Scientist: The target is a copper-binding protein from Methylocystis, possibly a single domain of it: MKTYRRRQMTASIALAVGLAAGAVARDKERPVGEAEGVIRGVDAQEHKLMITHGPISGGIDMPAMTMAFQVAPSVDLSSLEKGQSVKFTVTRDDKGRYVVTAISRQK

The starting design is an 88-residue minibinder: SNYSFAEIEAEIERLAREVEEVKRKGAGEKAAEEKEAIEQEISMKIYKLKMAKEREGAEEAERLLERVRELGKELGLDIEEFVKFFPQ

Predicted structure:
């Protein structure tokens, strides 16, 4: 009868461990775009901003336009007003909406 | 930069079907999320119409823009701010 050695089973276990470690580290890699623009409207009740912005670049590619953005809950809208120049970051949520995740006044 | 009026019109017709689906679903958080996604797609169609207008002429662009206005109105959206800040 041919002999089967336990050492071949040990090698299979070592390969499985290496794959699991790599997958966990990539949780936060949503594309992030950056742009500048002017606020056209603030909707504090719906937590939205209308911004006329220049090109969005980085992880999101969008030409200059006017868009009504959903705004992440952590962003405070109370200091923002129509006519302000801003710099902002944007992501795309799992519904396909563009969402402002950070915003600051430029003047 | 290669936005034909035929392609833009096909996209607007797809949006019209999405608007009808949102209207059939009625009120609720999911319908509100879909409405917001459609509002952003409207901004993109307006951009494409602007680019096509500059290349191919204003008459077809204005016709398609009026169709986009009607879609916005069906969802209670006022799109004139999106239009105002684009070149004529």
């Amino acid at each position: 009868m041919k002999t089967y050695r336990r050492r071949q089973m040990t090698a299979s276990i070592a390969l499985a461990v290496g794959l699991a470690a790599g997958a966990v580290a990539r949780d936060k890699e949503r594309p992030v775009g950056e742009a500048e623009g002017v606020i056209r409207g603030v909707d504090a009740q719906e937590h939205k901003l209308m911004i006329t912005h220049g090109p969005i670049s980085g992880g999101i590619d969008m030409p200059a336009m006017t868009m009504a953005f959903q705004v992440a809950p952590s962003v405070d809208l109370s200091s923002l007003e129509k006519g302000q120049s801003v710099k902002f970051t944007v992501t795309r949520d799992d519904k396909g909406r563009y969402v402002v995740t950070a915003i600051s006044r430029q003047k | 930069s290669n936005y034909s009026f035929a392609e833009i019109e096909a996209e607007i017709e797809r949006l019209a079907r999405e608007v009808e689906e949102v209207k059939r679903k009625g009120a609720g958080e999911k319908a509100a999320e879909e409405k917001e996604a459609i509002e952003q797609e409207i901004s993109m169609k307006i951009y494409k119409l602007k680019m096509a207008k500059e290349r191919e002429g204003a008459e077809e662009a204005e016709r398609l823009l009026e169709r986009v206005r009607e879609l916005g109105k069906e969802l209670g959206l006022d799109i004139e701010e999106f239009v105002k800040f684009f070149p004529q």

Where does it sit?

Colleague: Every structure and outcome here is computed, with nothing measured at the bench. The binder covers target strands bearing Met50, Met65, Met67 and Tyr98, with the positively charged Arg40, Lys48 and Arg97 nearby. Its second helix supplies contacts from Glu33 to Tyr47, and its fourth adds Glu81, Phe82 and Phe85. This design is our template until a mutant beats it.

Scientist: What happens with Glu81Val and Phe82Ile?

Colleague: That mutant underperforms in silico. Both original residues rest on target Met50, and Phe82 also reaches target Thr66, Met67 and Ala68. Neither replacement keeps a steady contact, and the binder shifts. These shorter, branched side chains may lack the reach.

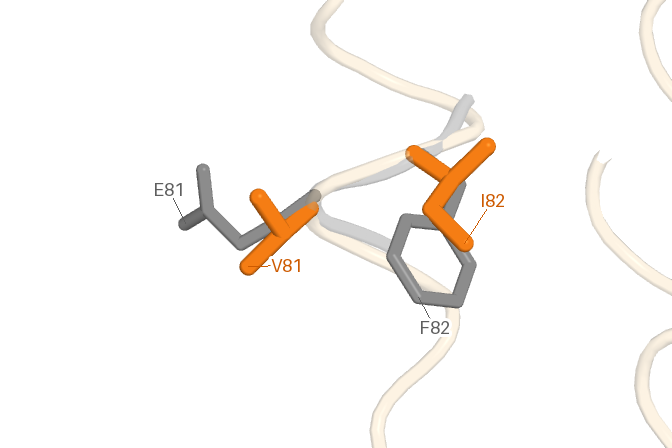
Phe82Ile and Glu81Val, old binder overlaid on the new pose, with old side chains gray, new ones orange, and no target residue (blue in close-ups) near enough to draw. These views use one predicted model apiece and draw its polar contacts as dashes; only those that persist from model to model count as bonds in the text.

Scientist: And Glu33Asp, Glu39Arg and Tyr47Phe?

Colleague: They underperform badly in silico, with no reliable placement on the target. In the template, Glu33 lies against target Lys95 and Arg97, Glu39 forms a salt bridge with target Lys48, and Tyr47 covers target Pro63 and Met65. Putting arginine beside lysine could cause repulsion, but the edits cannot be separated.

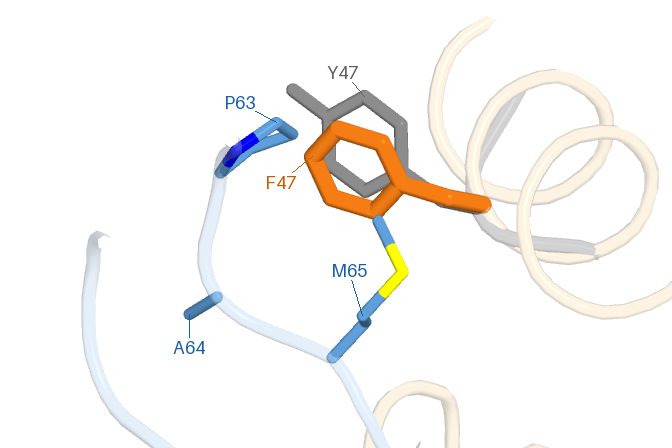
Tyr47Phe, overlaid on the template's pose, with target Pro63, Ala64 and Met65.

Scientist: How about Ser43Gly with Glu81Ser?

Colleague: In silico, the pair underperforms. Ser43 hydrogen-bonds to the backbone of target Thr66 and touches target Met67, whereas glycine, with no side chain, only grazes target Met65. Ser81 loses its hold on target Met50, and the pose moves.

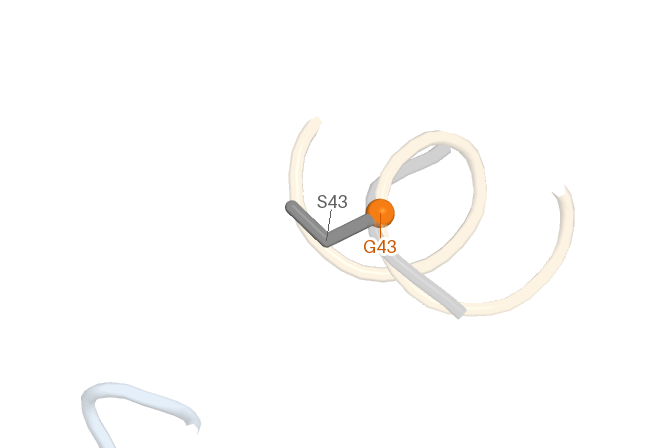
Ser43Gly, old binder overlaid on the new pose, with no target residue near enough to draw.

Scientist: What do Gln40Trp and Phe85Thr do?

Colleague: They underperform by a wide margin in silico, leaving the binding mode uncertain. The binder's Gln40 nestles against target Met67, Arg97 and Tyr98 and hydrogen-bonds to the backbone of target Ala68 and Tyr98. Tryptophan probably cannot reproduce that amide's bonds. The Phe85 ring, which lies on target Arg40, is removed too.

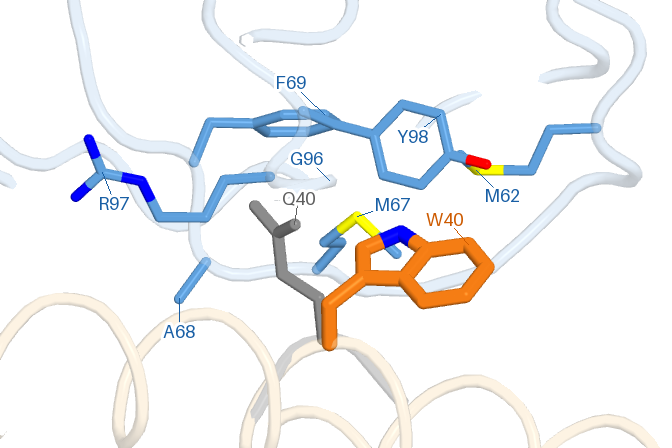
Gln40Trp, overlaid on the template's pose, with target residues including Met67, Ala68, Arg97 and Tyr98.

Scientist: Tyr47Val and Phe85Leu?

Colleague: The mutant underperforms in silico. Valine still meets target Pro63 and Met65, but leucine fails to keep the contact with target Arg40, where a flat ring may fit better. The binder repositions, losing the Glu39 salt bridge and the Ser43 hydrogen bond.

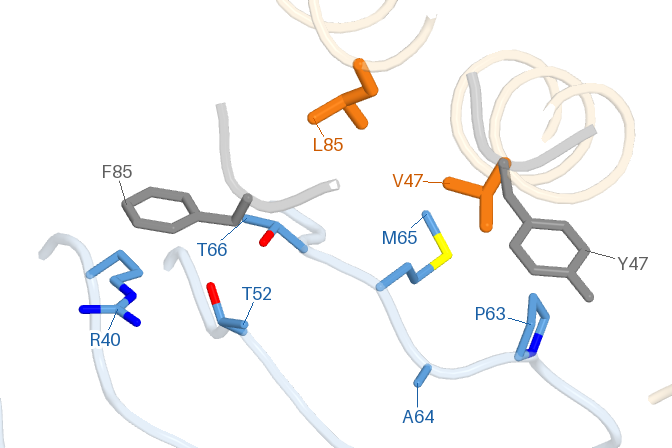
Tyr47Val and Phe85Leu with target residues including Arg40, Pro63 and Met65.

Scientist: What of Glu41Asp, Met44Arg and Glu81Lys?

Colleague: These underperform severely in silico, and no dependable pose emerges. Glu41 only brushes target Arg92, and Glu81 leans on target Met50. Met44 sits among target Met65, Met67 and Tyr98, so a charge in that oily patch is a plausible culprit, though it is not tested alone.

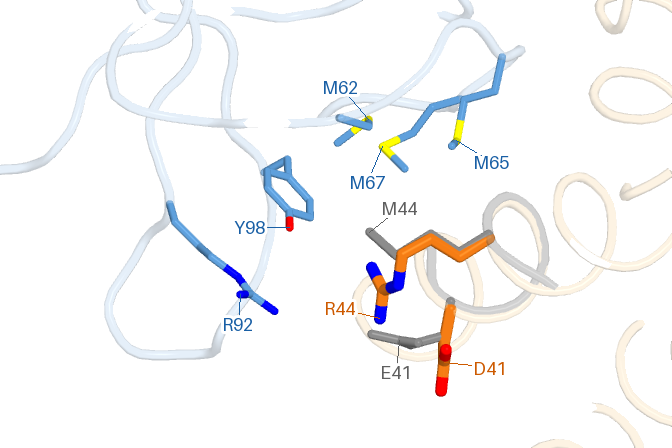
Met44Arg and Glu41Asp, overlaid on the template's pose, with target Met62, Met65, Met67, Arg92 and Tyr98.

Scientist: Suppose we take Ser43His, Phe82Trp and Phe85Trp.

Colleague: That combination underperforms in silico. Histidine trades serine's hydrogen bond for a glancing touch on target Met65, and neither tryptophan settles where the phenylalanines sat, on target Met50 and Arg40. The pose changes, perhaps to accommodate the added bulk.

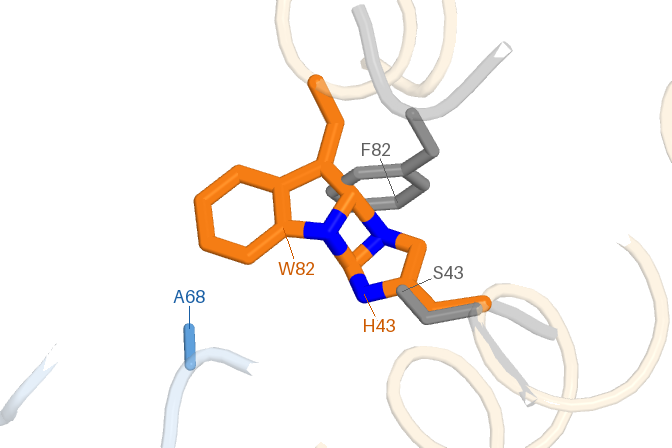
Phe82Trp and Ser43His, old binder overlaid on the new pose, with target Ala68.

Scientist: And Glu33Val with Glu36Asp?

Colleague: This mutant outperforms in silico and becomes the template. Both edits are on the second helix, where Val33 keeps the contacts with target Lys95 and Arg97. Glu36 paired with target Arg97 but lay near the like-charged target Glu46. The shorter Asp36 avoids that and bridges both target Lys48 and Arg97, which may explain the gain, although the edits come together. The backbone of Phe85 also gains a hydrogen bond to target Thr52.

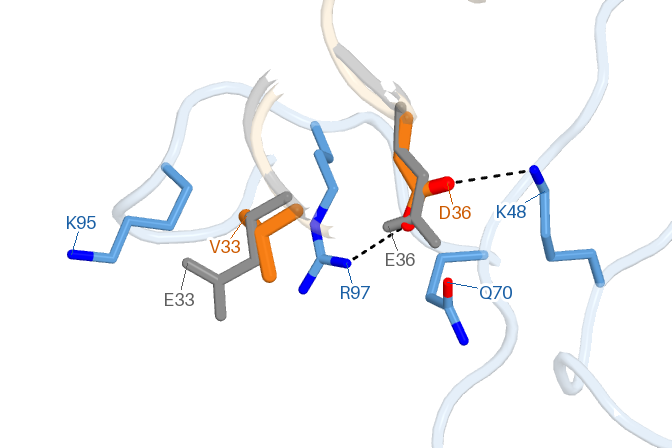
Glu36Asp and Glu33Val with target Lys48, Gln70, Lys95 and Arg97.

Scientist: From there, Asp36Tyr, Ala37Phe and Phe82Leu?

Colleague: They heavily underperform the new template in silico, with no trustworthy pose. Tyrosine removes the charge behind the Asp36 salt bridges. Ala37 just skims target Lys95 and Arg97, where a ring might crowd them, and the Phe82 ring on target Met50 is lost as well.

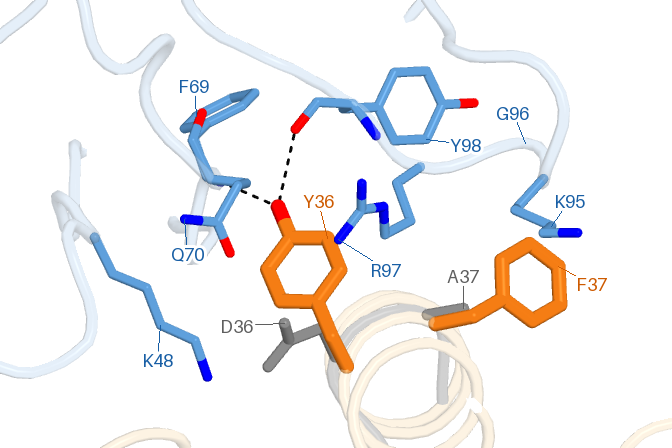
Asp36Tyr and Ala37Phe with target residues including Lys48, Lys95 and Arg97.

Scientist: What about Glu81Thr, Phe82Trp and Phe85Gln?

Colleague: In silico, they underperform greatly. Thr81 comes off target Met50. Trp82 keeps target Met50 and Ala68 but not Thr66 or Met67, while Gln85 leaves target Arg40 and scarcely reaches target Thr66. The Ser43 hydrogen bond also goes, suggesting that changes on the fourth helix unsettle the second.

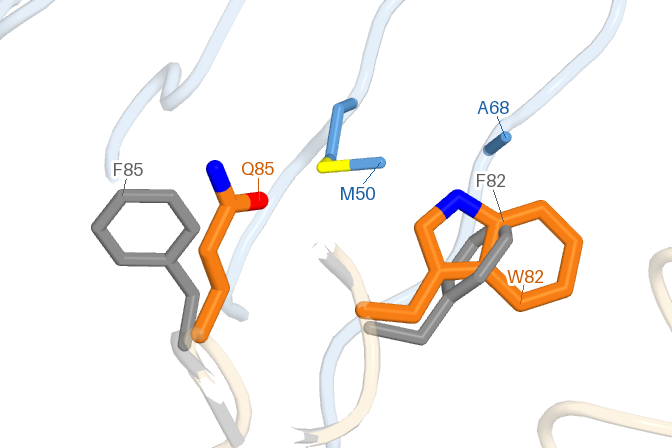
Phe82Trp and Phe85Gln, old binder overlaid on the new pose, with target Met50 and Ala68.

Scientist: Phe82Gln and Phe86Leu?

Colleague: That pair underperforms in silico. Of the ring's former partners, Gln82 retains target Met50 and Thr66. Phe86, in the loop after the fourth helix, lies on target Met65 and Thr66, but leucine makes no lasting contact. Neighboring Phe85 also slips off target Arg40.

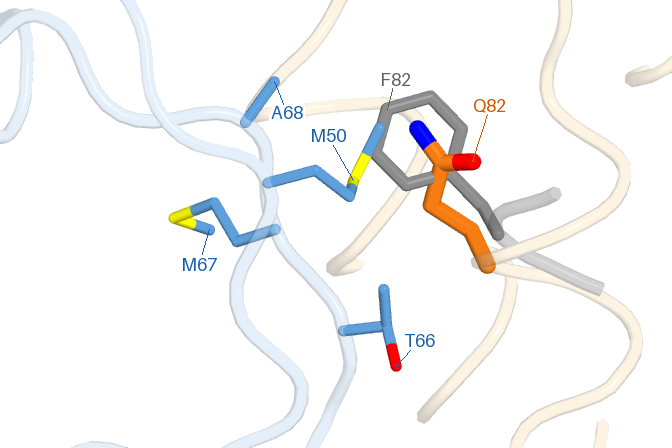
Phe82Gln with target Met50, Thr66, Met67 and Ala68.

Scientist: How do Glu39Gln, Gln40Ser and Phe86Thr fare?

Colleague: They underperform sharply in silico, and the binder cannot be placed reliably. Gln39 lacks the charge to pair with target Lys48, Ser40 is probably too short for glutamine's hydrogen bonds to the target backbone, and Thr86 offers target Met65 no ring.

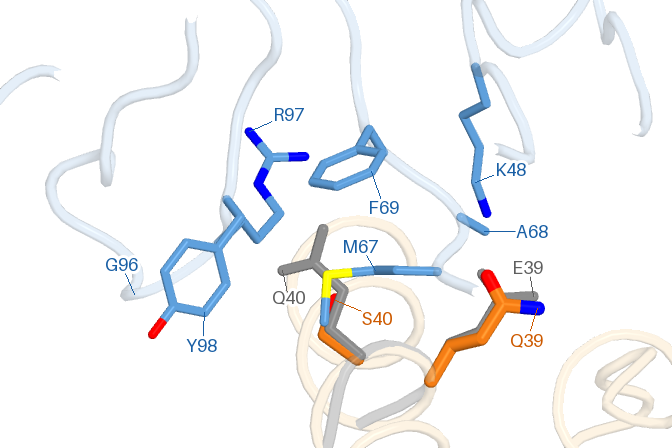
Gln40Ser and Glu39Gln, overlaid on the template's pose, with target residues including Lys48, Ala68 and Tyr98.

Scientist: Val33Gly with Gln40Arg?

Colleague: This mutant underperforms drastically in silico, its pose unresolved. Glycine removes the side chain resting on target Lys95 and Arg97 and can loosen a helix. Arginine, like tryptophan and serine, lacks the Gln40 amide that bonds to target Ala68 and Tyr98, a possible common cause.

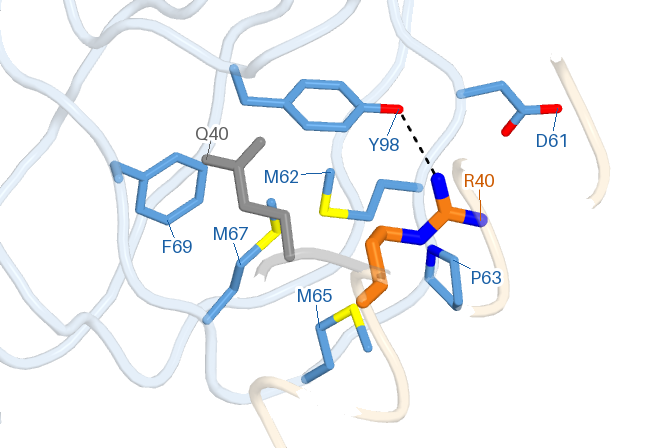
Gln40Arg with target residues including Met65, Met67, Phe69 and Tyr98.

Scientist: And Glu39Phe with Phe85Ser?

Colleague: Together they underperform by a large margin in silico. Phe39 only grazes target Lys48 and Ala68, with no salt bridge. Ser85 gives up target Arg40 and the hydrogen bonds to target Thr52 and Thr66. Ser43 loses its contacts too.

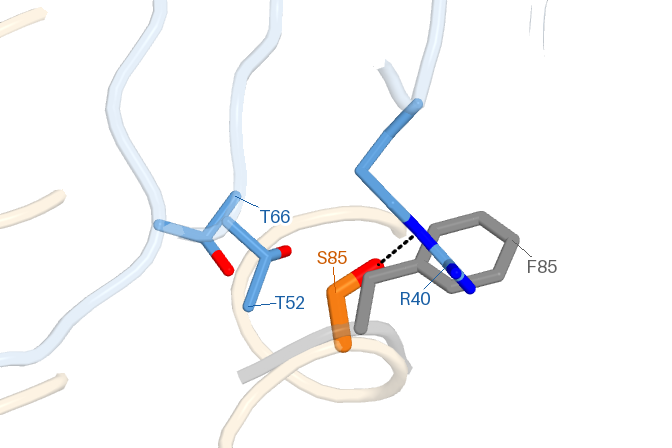
Phe85Ser, old binder overlaid on the new pose, with target Arg40, Thr52 and Thr66.

Scientist: What about Glu39Arg and Phe85Asp?

Colleague: The result underperforms in silico. Arg39 still touches target Ala68 but cannot pair with target Lys48. Asp85 hydrogen-bonds to the backbone of target Thr66, yet forms no salt bridge with target Arg40 despite its charge. In the binder's loop, Phe86 and Pro87 lose contacts.

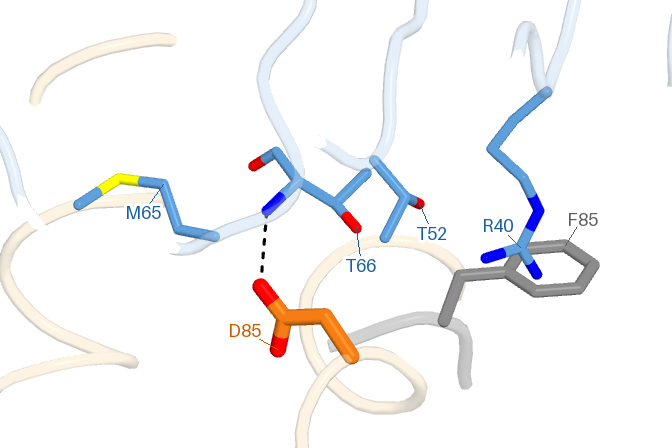
Phe85Asp with target Arg40, Thr52, Met65 and Thr66.

Scientist: And Val33Glu, Met44Ile and Phe82Met?

Colleague: This mutant outperforms in silico and takes over as the template. The restored Glu33 meets target Lys95 and Arg97, as valine did. Ile44 rests on target Met65 and Met67, where methionine touched target Met62, Met65 and Tyr98. Met82 keeps target Met50 and Thr66 but drops Met67 and Ala68. Both suit an oily surface, but the contacts do not explain the gain, especially as Gln82 had the same partners.

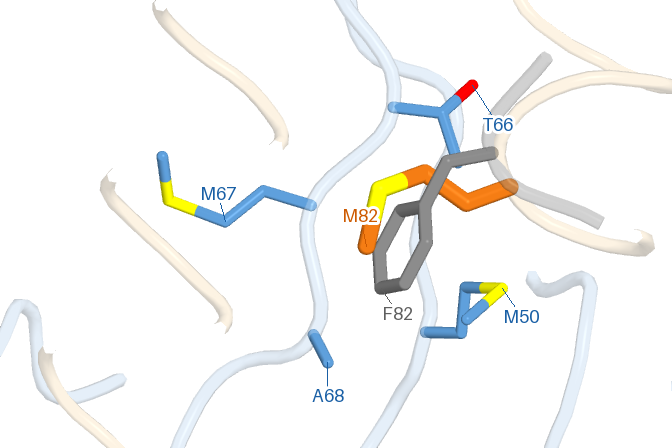
Phe82Met with target Met50, Thr66, Met67 and Ala68.

Scientist: Which design is best overall?

Colleague: That last one, which carries Glu36Asp, Met44Ile and Phe82Met. It far outperforms the start in silico, with a confidently predicted interface: SNYSFAEIEAEIERLAREVEEVKRKGAGEKAAEEKDAIEQEISIKIYKLKMAKEREGAEEAERLLERVRELGKELGLDIEEMVKFFPQ

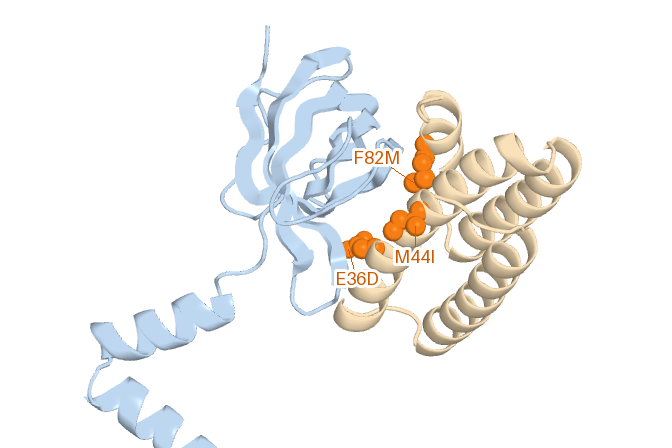
The whole final complex, target pale blue and binder pale orange, with side chains that differ from the start as orange spheres.

Scientist: So what does this target want?

Colleague: On the binder's second helix, the predictions favor Asp36 and Glu39 facing target Lys48 and Arg97, with Gln40 and the small Ser43 hydrogen-bonding to the target backbone. The target's methionines suit nonpolar partners: isoleucine at binder position 44, the Tyr47 ring, and methionine or phenylalanine at 82, beside Glu81. Phe85 and Phe86 supply rings against target Arg40 and Met65, while position 33 accepts glutamate or valine.

The predictions disfavor replacing Gln40 or Phe85, removing the acids at 36 and 39, putting a charge at 44, or enlarging 82 to tryptophan. Every mutant combines edits, so these preferences remain inferences.